A binder for this YiiX/YebB-like N1pC/P60 family cysteine hydrolase from Bacillales faces a mixed surface. The site is built mostly of loops, where aromatic and aliphatic side chains lie among polar and charged ones. The problem is to shield the greasy groups from water without leaving their polar neighbours short of partners.

Target sequence: MGTNGDVLVTYDNKFIVWRHGHAAIVLHDNNKIVEAWPDEGVRVAKNNWGDRFSSHKKFYILHAGAQRYTAAQSYAYSKRGKPYSLLVSKGDKSAYYCSQLVWQSWRPQGFNLDSNGVFFVTPADLENDSQTVQY

Starting minibinder, 79 residues: MTREEFVERMLDKYEGAASEEDFEEFRRILERLLEGESAKEVYKSLASFFKRRGSYKATGRKIDAELGDLMVEFFIENR

In silico complex, binder last:
């Protein structure tokens, strides 16, 4: 589901551990994602989002050029092995929760996907930002 | 949830999971909510506290997950 650098979101509470949802970023080959997952941390996983979750949404980034998508997913990939934590500020680079990883991956590309937020970001904040477009 | 309920639940979950010194610091940070300090500033102090302790290095961290859930639940309503 989705392509290179796209944002994926789910609210399927049956298969996620965080009640506010889960989010991921699609890798350049479209067949894998990067996600911050409890007990494993930032990991590469198969892109089977629509099969994995009954609620599944995909978003592109309004006005982002192709190079921005590639750079954003490269950023997320570079965080592999960092631990999972909900106890960090969204700007922290030593540990990640799901939506923080996605938000932070797009930040160096000039996109603040939580422009109305202050110190944390949820999957819903990513979805509701004016720069993410569901398709 | 109320500030009082949030503080009570956070203290209950963290008690026994930390040294006496760490628990005392944690309690003092949370008590600032009861004294009327802004949720934003207390959240920053909590995040800094956990970062200094290295809590995100933990494997199998049920306590950290439960604390994180409480923090996000409360602070979403008090942004």
């Amino acid at each position: 589901m989705g392509t290179n650098g796209d944002v994926l979101v789910t609210y399927d509470n049956k298969f996620i551990v965080w009640r506010h949802g889960h989010a991921a970023i699609v890798l350049h080959d479209n067949n894998k994602i990067v996600e911050a997952w409890p007990d494993e941390g930032v990991r590469v996983a198969k892109n089977n989002w629509g099969d994995r979750f009954s609620s599944h949404k995909k978003f592109y980034i309004l006005h982002a050029g192709a190079q921005r998508y590639t750079a954003a997913q490269s950023y997320a990939y570079s965080k592999r092995g960092k631990p999972y934590s909900l106890l960090v500020s969204k700007g922290d680079k030593s540990a990640y929760y799901c939506s923080q990883l996605v938000w932070q991956s797009w930040r160096p590309q000039g996109f603040n996907l939580d422009s109305n937020g202050v110190f944390f970001v949820t999957p819903a904040d990513l979805e509701n930002d004016s720069q993410t477009v569901q398709y | 949830m109320t500030r009082e309920e949030f503080v009570e639940r956070m203290l209950d979950k963290y008690e026994g999971a930390a040294s006496e010194e760490d628990f005392e610091e944690f309690r003092r940070i949370l008590e600032r909510l009861l004294e009327g300090e802004s949720a934003k500033e207390v959240y920053k102090s909590l995040a800094s506290f956990f970062k200094r302790r290295g809590s995100y290095k933990a494997t199998g961290r049920k306590i950290d997950a439960e604390l994180g859930d409480l923090m996000v639940e409360f602070f979403i309503e008090n942004r």

All structures here, and all gains or losses in binding, are computed rather than measured. Each step mutates the parent, meaning the best binder so far.

## Step 1: F50V, Y56F, M71E

What happens with F50V in helix 3, Y56F in the following loop and M71E in helix 4?

Prediction: The trio is predicted to diminish binding and is dropped. Neither the starting design nor the mutant docks reliably, so contacts cannot explain the difference.

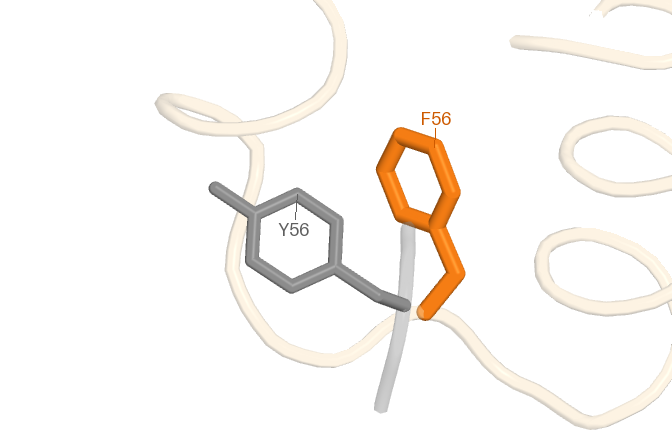
Y56F, with the old binder overlaid on the new pose, the old side chain gray and the new orange; target residues, blue in close-ups, are too distant to appear. In every panel, a dashed line is a polar contact in that particular model; some don't hold up in repeat predictions, and the text doesn't count them.

## Step 2: Y43I, G60K, D69M

What about Y43I in helix 3, with G60K and D69M in helix 4?

Prediction: Computed binding stays about level. The binder still lacks a dependable placement, and the starting design remains the parent.

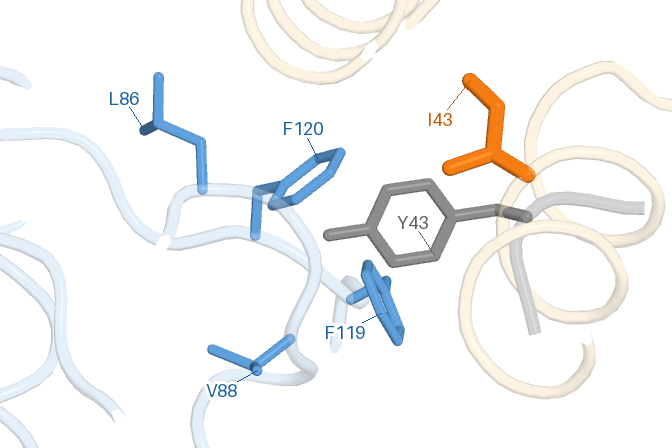
Y43I beside target L86, V88, F119 and F120.

## Step 3: Y56P, E73D

How does the design respond to Y56P in the loop and E73D in helix 4?

Prediction: The pair is predicted to boost binding, and both mutations are kept. The binder now has a defined placement, with its D73 forming a salt bridge to target R19 and a hydrogen bond to target H20. Binder P56 makes no lasting target contact. The shorter acid may position its charge well, and proline may stiffen the loop, but their contributions cannot be separated.

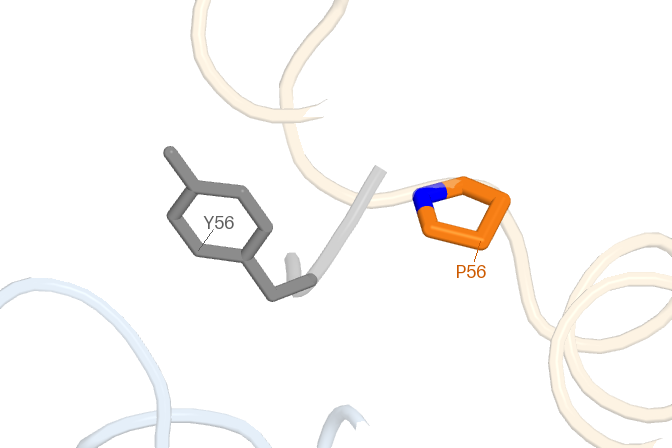
Y56P, with the old binder overlaid on the new pose and no target residue near enough to draw.

## Step 4: V72A

Does trimming helix 4 with V72A matter?

Prediction: Modelled binding is essentially unchanged, so the parent keeps valine. Either residue rests against target W18 and F120, suggesting that one methyl group is enough here.

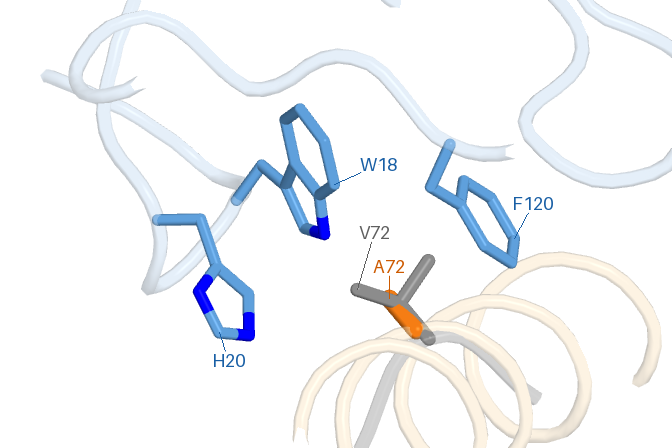
V72A with target W18, H20 and F120.

## Step 5: M71Y, R79D

What follows from M71Y in helix 4 and R79D at the C-terminus?

Prediction: Together they are expected to diminish binding, and neither is retained. In the parent, M71 touches target L87 and R79 forms a salt bridge with target D125; the mutant has no reliable placement. Putting an acid near another acid is a plausible cause, though the bulky tyrosine may contribute.

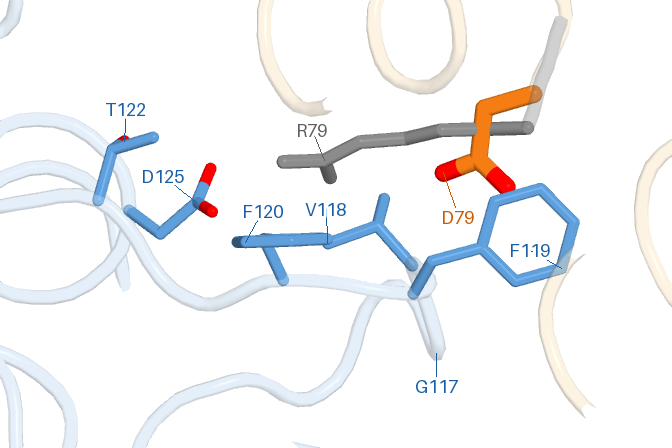
R79D with target G117, V118, F119, F120, T122 and D125.

## Step 6: R79N

What does the neutral replacement R79N do on its own?

Prediction: It is predicted to diminish binding, so arginine stays. The salt bridge to target D125 goes, and docking becomes uncertain. Asparagine brings no charge repulsion, so the loss of arginine's reach or positive charge is the likelier explanation.

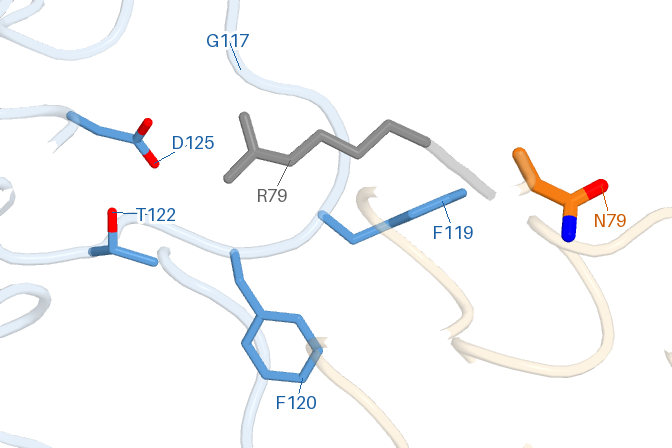
R79N with target G117, F119, F120, T122 and D125.

## Step 7: R53K, A58K

Do two lysines, R53K in helix 3 and A58K in helix 4, make a difference?

Prediction: Binding is predicted to hold steady, and the parent stands. Neither position consistently touches the target, before or after. Elsewhere, binder P56 and L67 replace M71 against target L87, and binder D69 gains a hydrogen bond to target W18, with no net benefit.

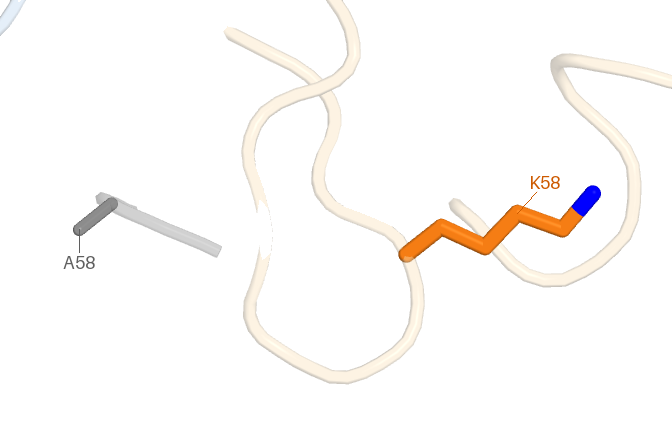
A58K, with the old binder overlaid on the new pose and no target residue within drawing range.

## Step 8: Y43N, F75Y

What if Y43N removes a ring from helix 3 while F75Y adds a hydroxyl in helix 4?

Prediction: The combination diminishes computed binding and is discarded. The parent's Y43 hydrogen-bonds to the backbone of target V88 and lies against target S89, F119 and F120, while binder F75 also meets target F120. The mutant cannot be placed with confidence. Both changes add polarity beside the target's phenyl rings, and either could be responsible.

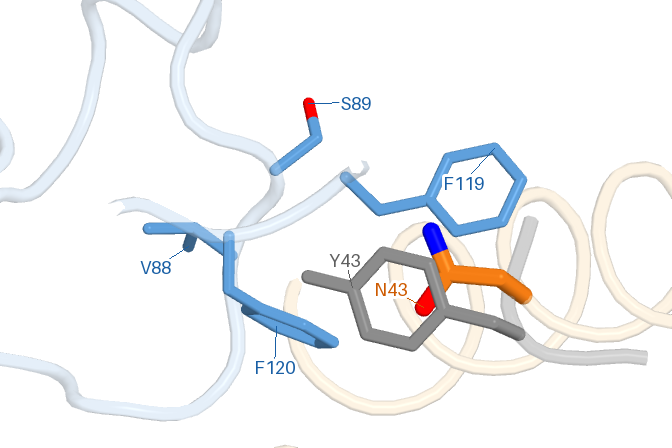
Y43N with target V88, S89, F119 and F120.

## Step 9: A47V

How does a larger side chain in helix 3, A47V, fare?

Prediction: This mutation is predicted to boost binding and joins the parent. Alanine only grazes target L87 and S89, whereas valine settles against target V88. Its two extra methyl groups probably fill space beside this nonpolar side chain.

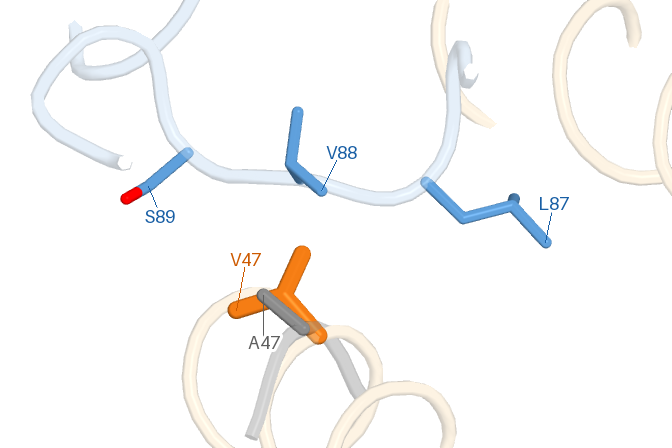
A47V with target L87, V88 and S89.

## Step 10: Y43F, I76V

What comes of two small trims, Y43F in helix 3 and I76V in helix 4?

Prediction: Expected binding is much the same, and neither is adopted. Binder F43 keeps tyrosine's contacts with target F119 and F120 and adds target S89, while binder V76 only brushes the target F120 that isoleucine presses against. Binder M71 gains target F120, and binder R79 leaves target V118. The hydroxyl at position 43 looks dispensable, although opposing effects could cancel.

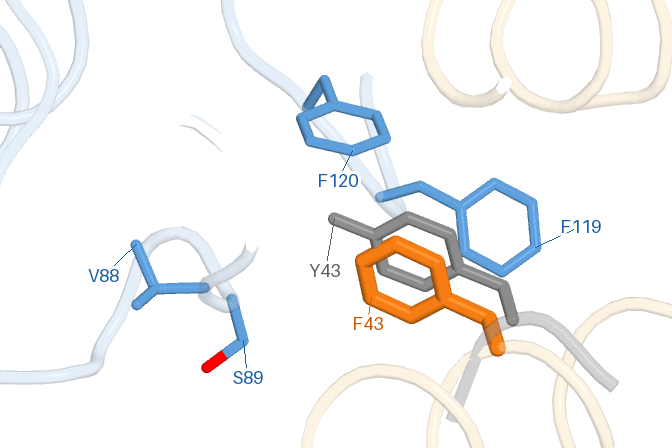
Y43F with target V88, S89, F119 and F120.

## Step 11: R79Q

What does R79Q do at the binder's terminus?

Prediction: It roughly preserves modelled binding, and the parent keeps arginine. Glutamine gives up the salt bridge to target D125 but still touches target V118, hydrogen-bonds to its backbone and reaches target F119. Binder F75 loses target F120. The new contacts may compensate, so the charge appears replaceable in this parent.

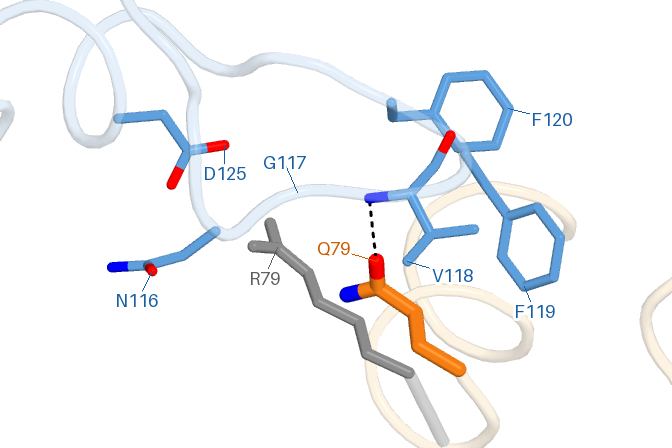
R79Q with target N116, G117, V118, F119, F120 and D125.

## Step 12: F50V, V72I

What results from shrinking one side chain, F50V, and enlarging another, V72I?

Prediction: The pair is predicted to diminish binding sharply and is rejected. The parent's F50 covers target L87, and its V72 nestles among target W18, H20 and F120. The mutant loses any clear placement. Valine may fall short at position 50, isoleucine may crowd position 72, or both.

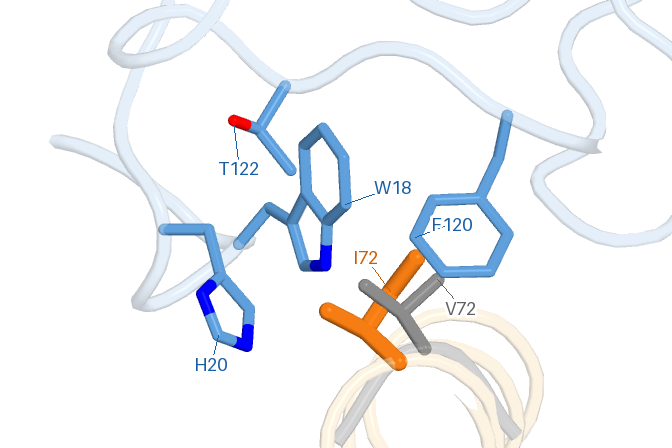
V72I with target W18, H20, F120 and T122.

## Step 13: R79Y

How does an aromatic terminus, R79Y, compare?

Prediction: Tyrosine is expected to diminish binding, so arginine remains. The ring contacts target V118 and F119, but offers neither arginine's salt bridge to target D125 nor glutamine's backbone hydrogen bond. Packing alone seems insufficient here.

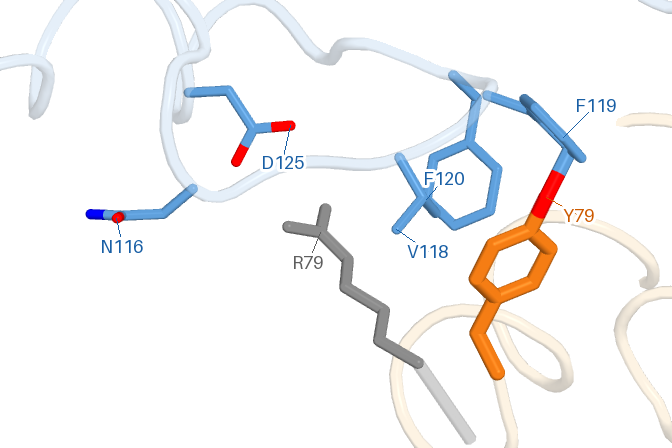
R79Y with target N116, V118, F119, F120 and D125.

## Step 14: D12A, V72A

What happens when D12A in helix 1 accompanies V72A?

Prediction: A large boost in binding is predicted, and both are carried forward. Binder position 12 has no persistent target contact in either form. Binder A72 keeps target W18 and F120 but releases target H20. Binder M71, D73 and R79 gain packing against target F120, R19 and F119, respectively.

Alanine may let helix 4 sit more snugly. Yet V72A alone is neutral in step 4, before A47V, so the gain may depend on D12A or on the changed parent.

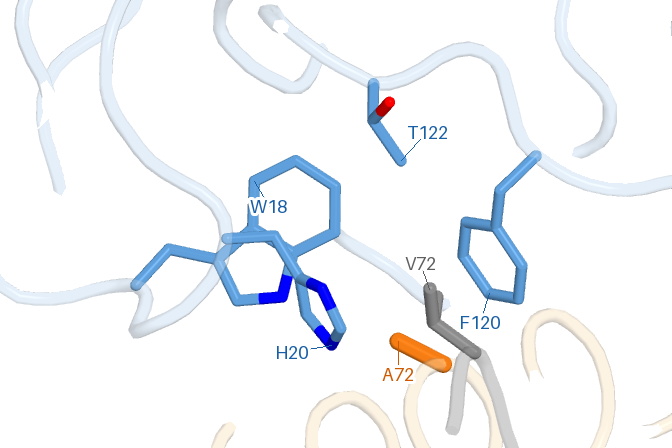
V72A with target W18, H20, F120 and T122.

## Step 15: A39N, A58K, D69L

What is the effect of A39N in helix 3, plus A58K and D69L in helix 4?

Prediction: The three are predicted to boost binding and enter the parent. Binder D69 only skims target W18 and L86, whereas leucine engages both and target V17 too. Binder N39 firms up a faint contact with target F119, and position 58 still has no lasting partner. Binder D73 loses its packing with target R19 and its hydrogen bond to target H20. Replacing an acid with leucine suits a greasy patch, but no variant isolates that change.

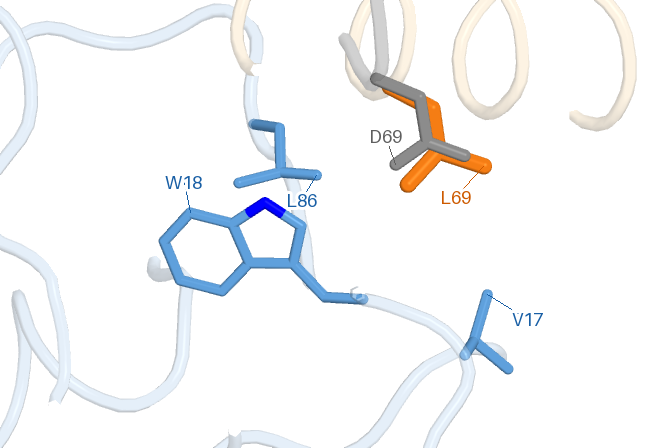
D69L with target V17, W18 and L86.

## Step 16: Y43F, A72I, D73N

How do Y43F, A72I and D73N act together?

Prediction: They greatly diminish predicted binding, and the parent is retained. Binder F43 still meets target F119 and F120. Binder I72 keeps target W18 but trades target F120 for L86 and Y97. Binder N73 touches target R19 without the salt bridge and hydrogen-bonds to target W18.

Elsewhere, binder N39, F75 and R79 all lose target F119, while binder K44, M71 and E77 pick up target F119, L87 and R19, respectively. This suggests a shifted interface, perhaps from crowding at position 72 or the lost charge at 73.

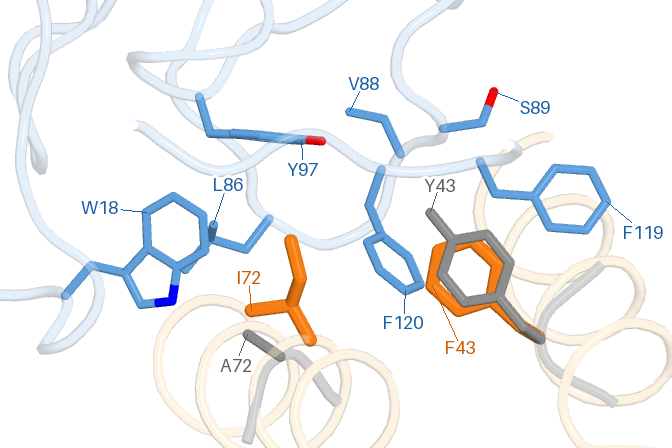
A72I and Y43F with target W18, L86, V88, S89, Y97, F119 and F120.

## The resulting design

The best design comes from step 15 and carries D12A, A39N, A47V, Y56P, A58K, D69L, V72A and E73D. It is predicted to bind far better than the start, with a confidently modelled interface.

Final sequence: MTREEFVERMLAKYEGAASEEDFEEFRRILERLLEGESNKEVYKSLVSFFKRRGSPKKTGRKIDAELGLLMADFFIENR

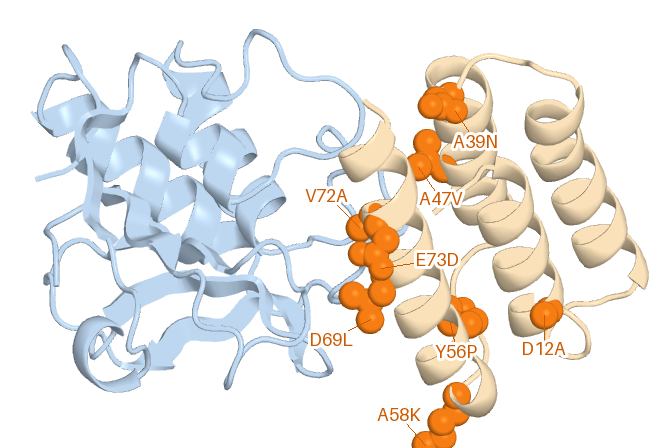
The final complex, with the target pale blue, the binder pale orange and side chains that differ from the start as orange spheres.

## What this target wants

The predictions favor a largely nonpolar face on binder helices 3 and 4. Binder Y43, M71, F75 and I76 gather around target F120, while binder N39, K40, Y43 and F75 meet target F119. Valine at binder position 47 covers target V88, phenylalanine at 50 covers target L87, and leucine at 69 meets target V17, W18 and L86. A small residue at 72 fits against target W18 and F120.

Complementary charges complete the modelled interface: binder D73 with target R19, binder R79 with target D125, and binder K51, never varied, with target D92. Position 79 appears to want a long side chain that makes a polar contact, as arginine or glutamine does.

The predictions argue against asparagine or tyrosine at binder position 79. With less certainty, because these come only in combinations, they also disfavor aspartate at 79, isoleucine at 72, valine at 50, asparagine at 43 or 73, tyrosine at 75, and glutamate or tyrosine at 71.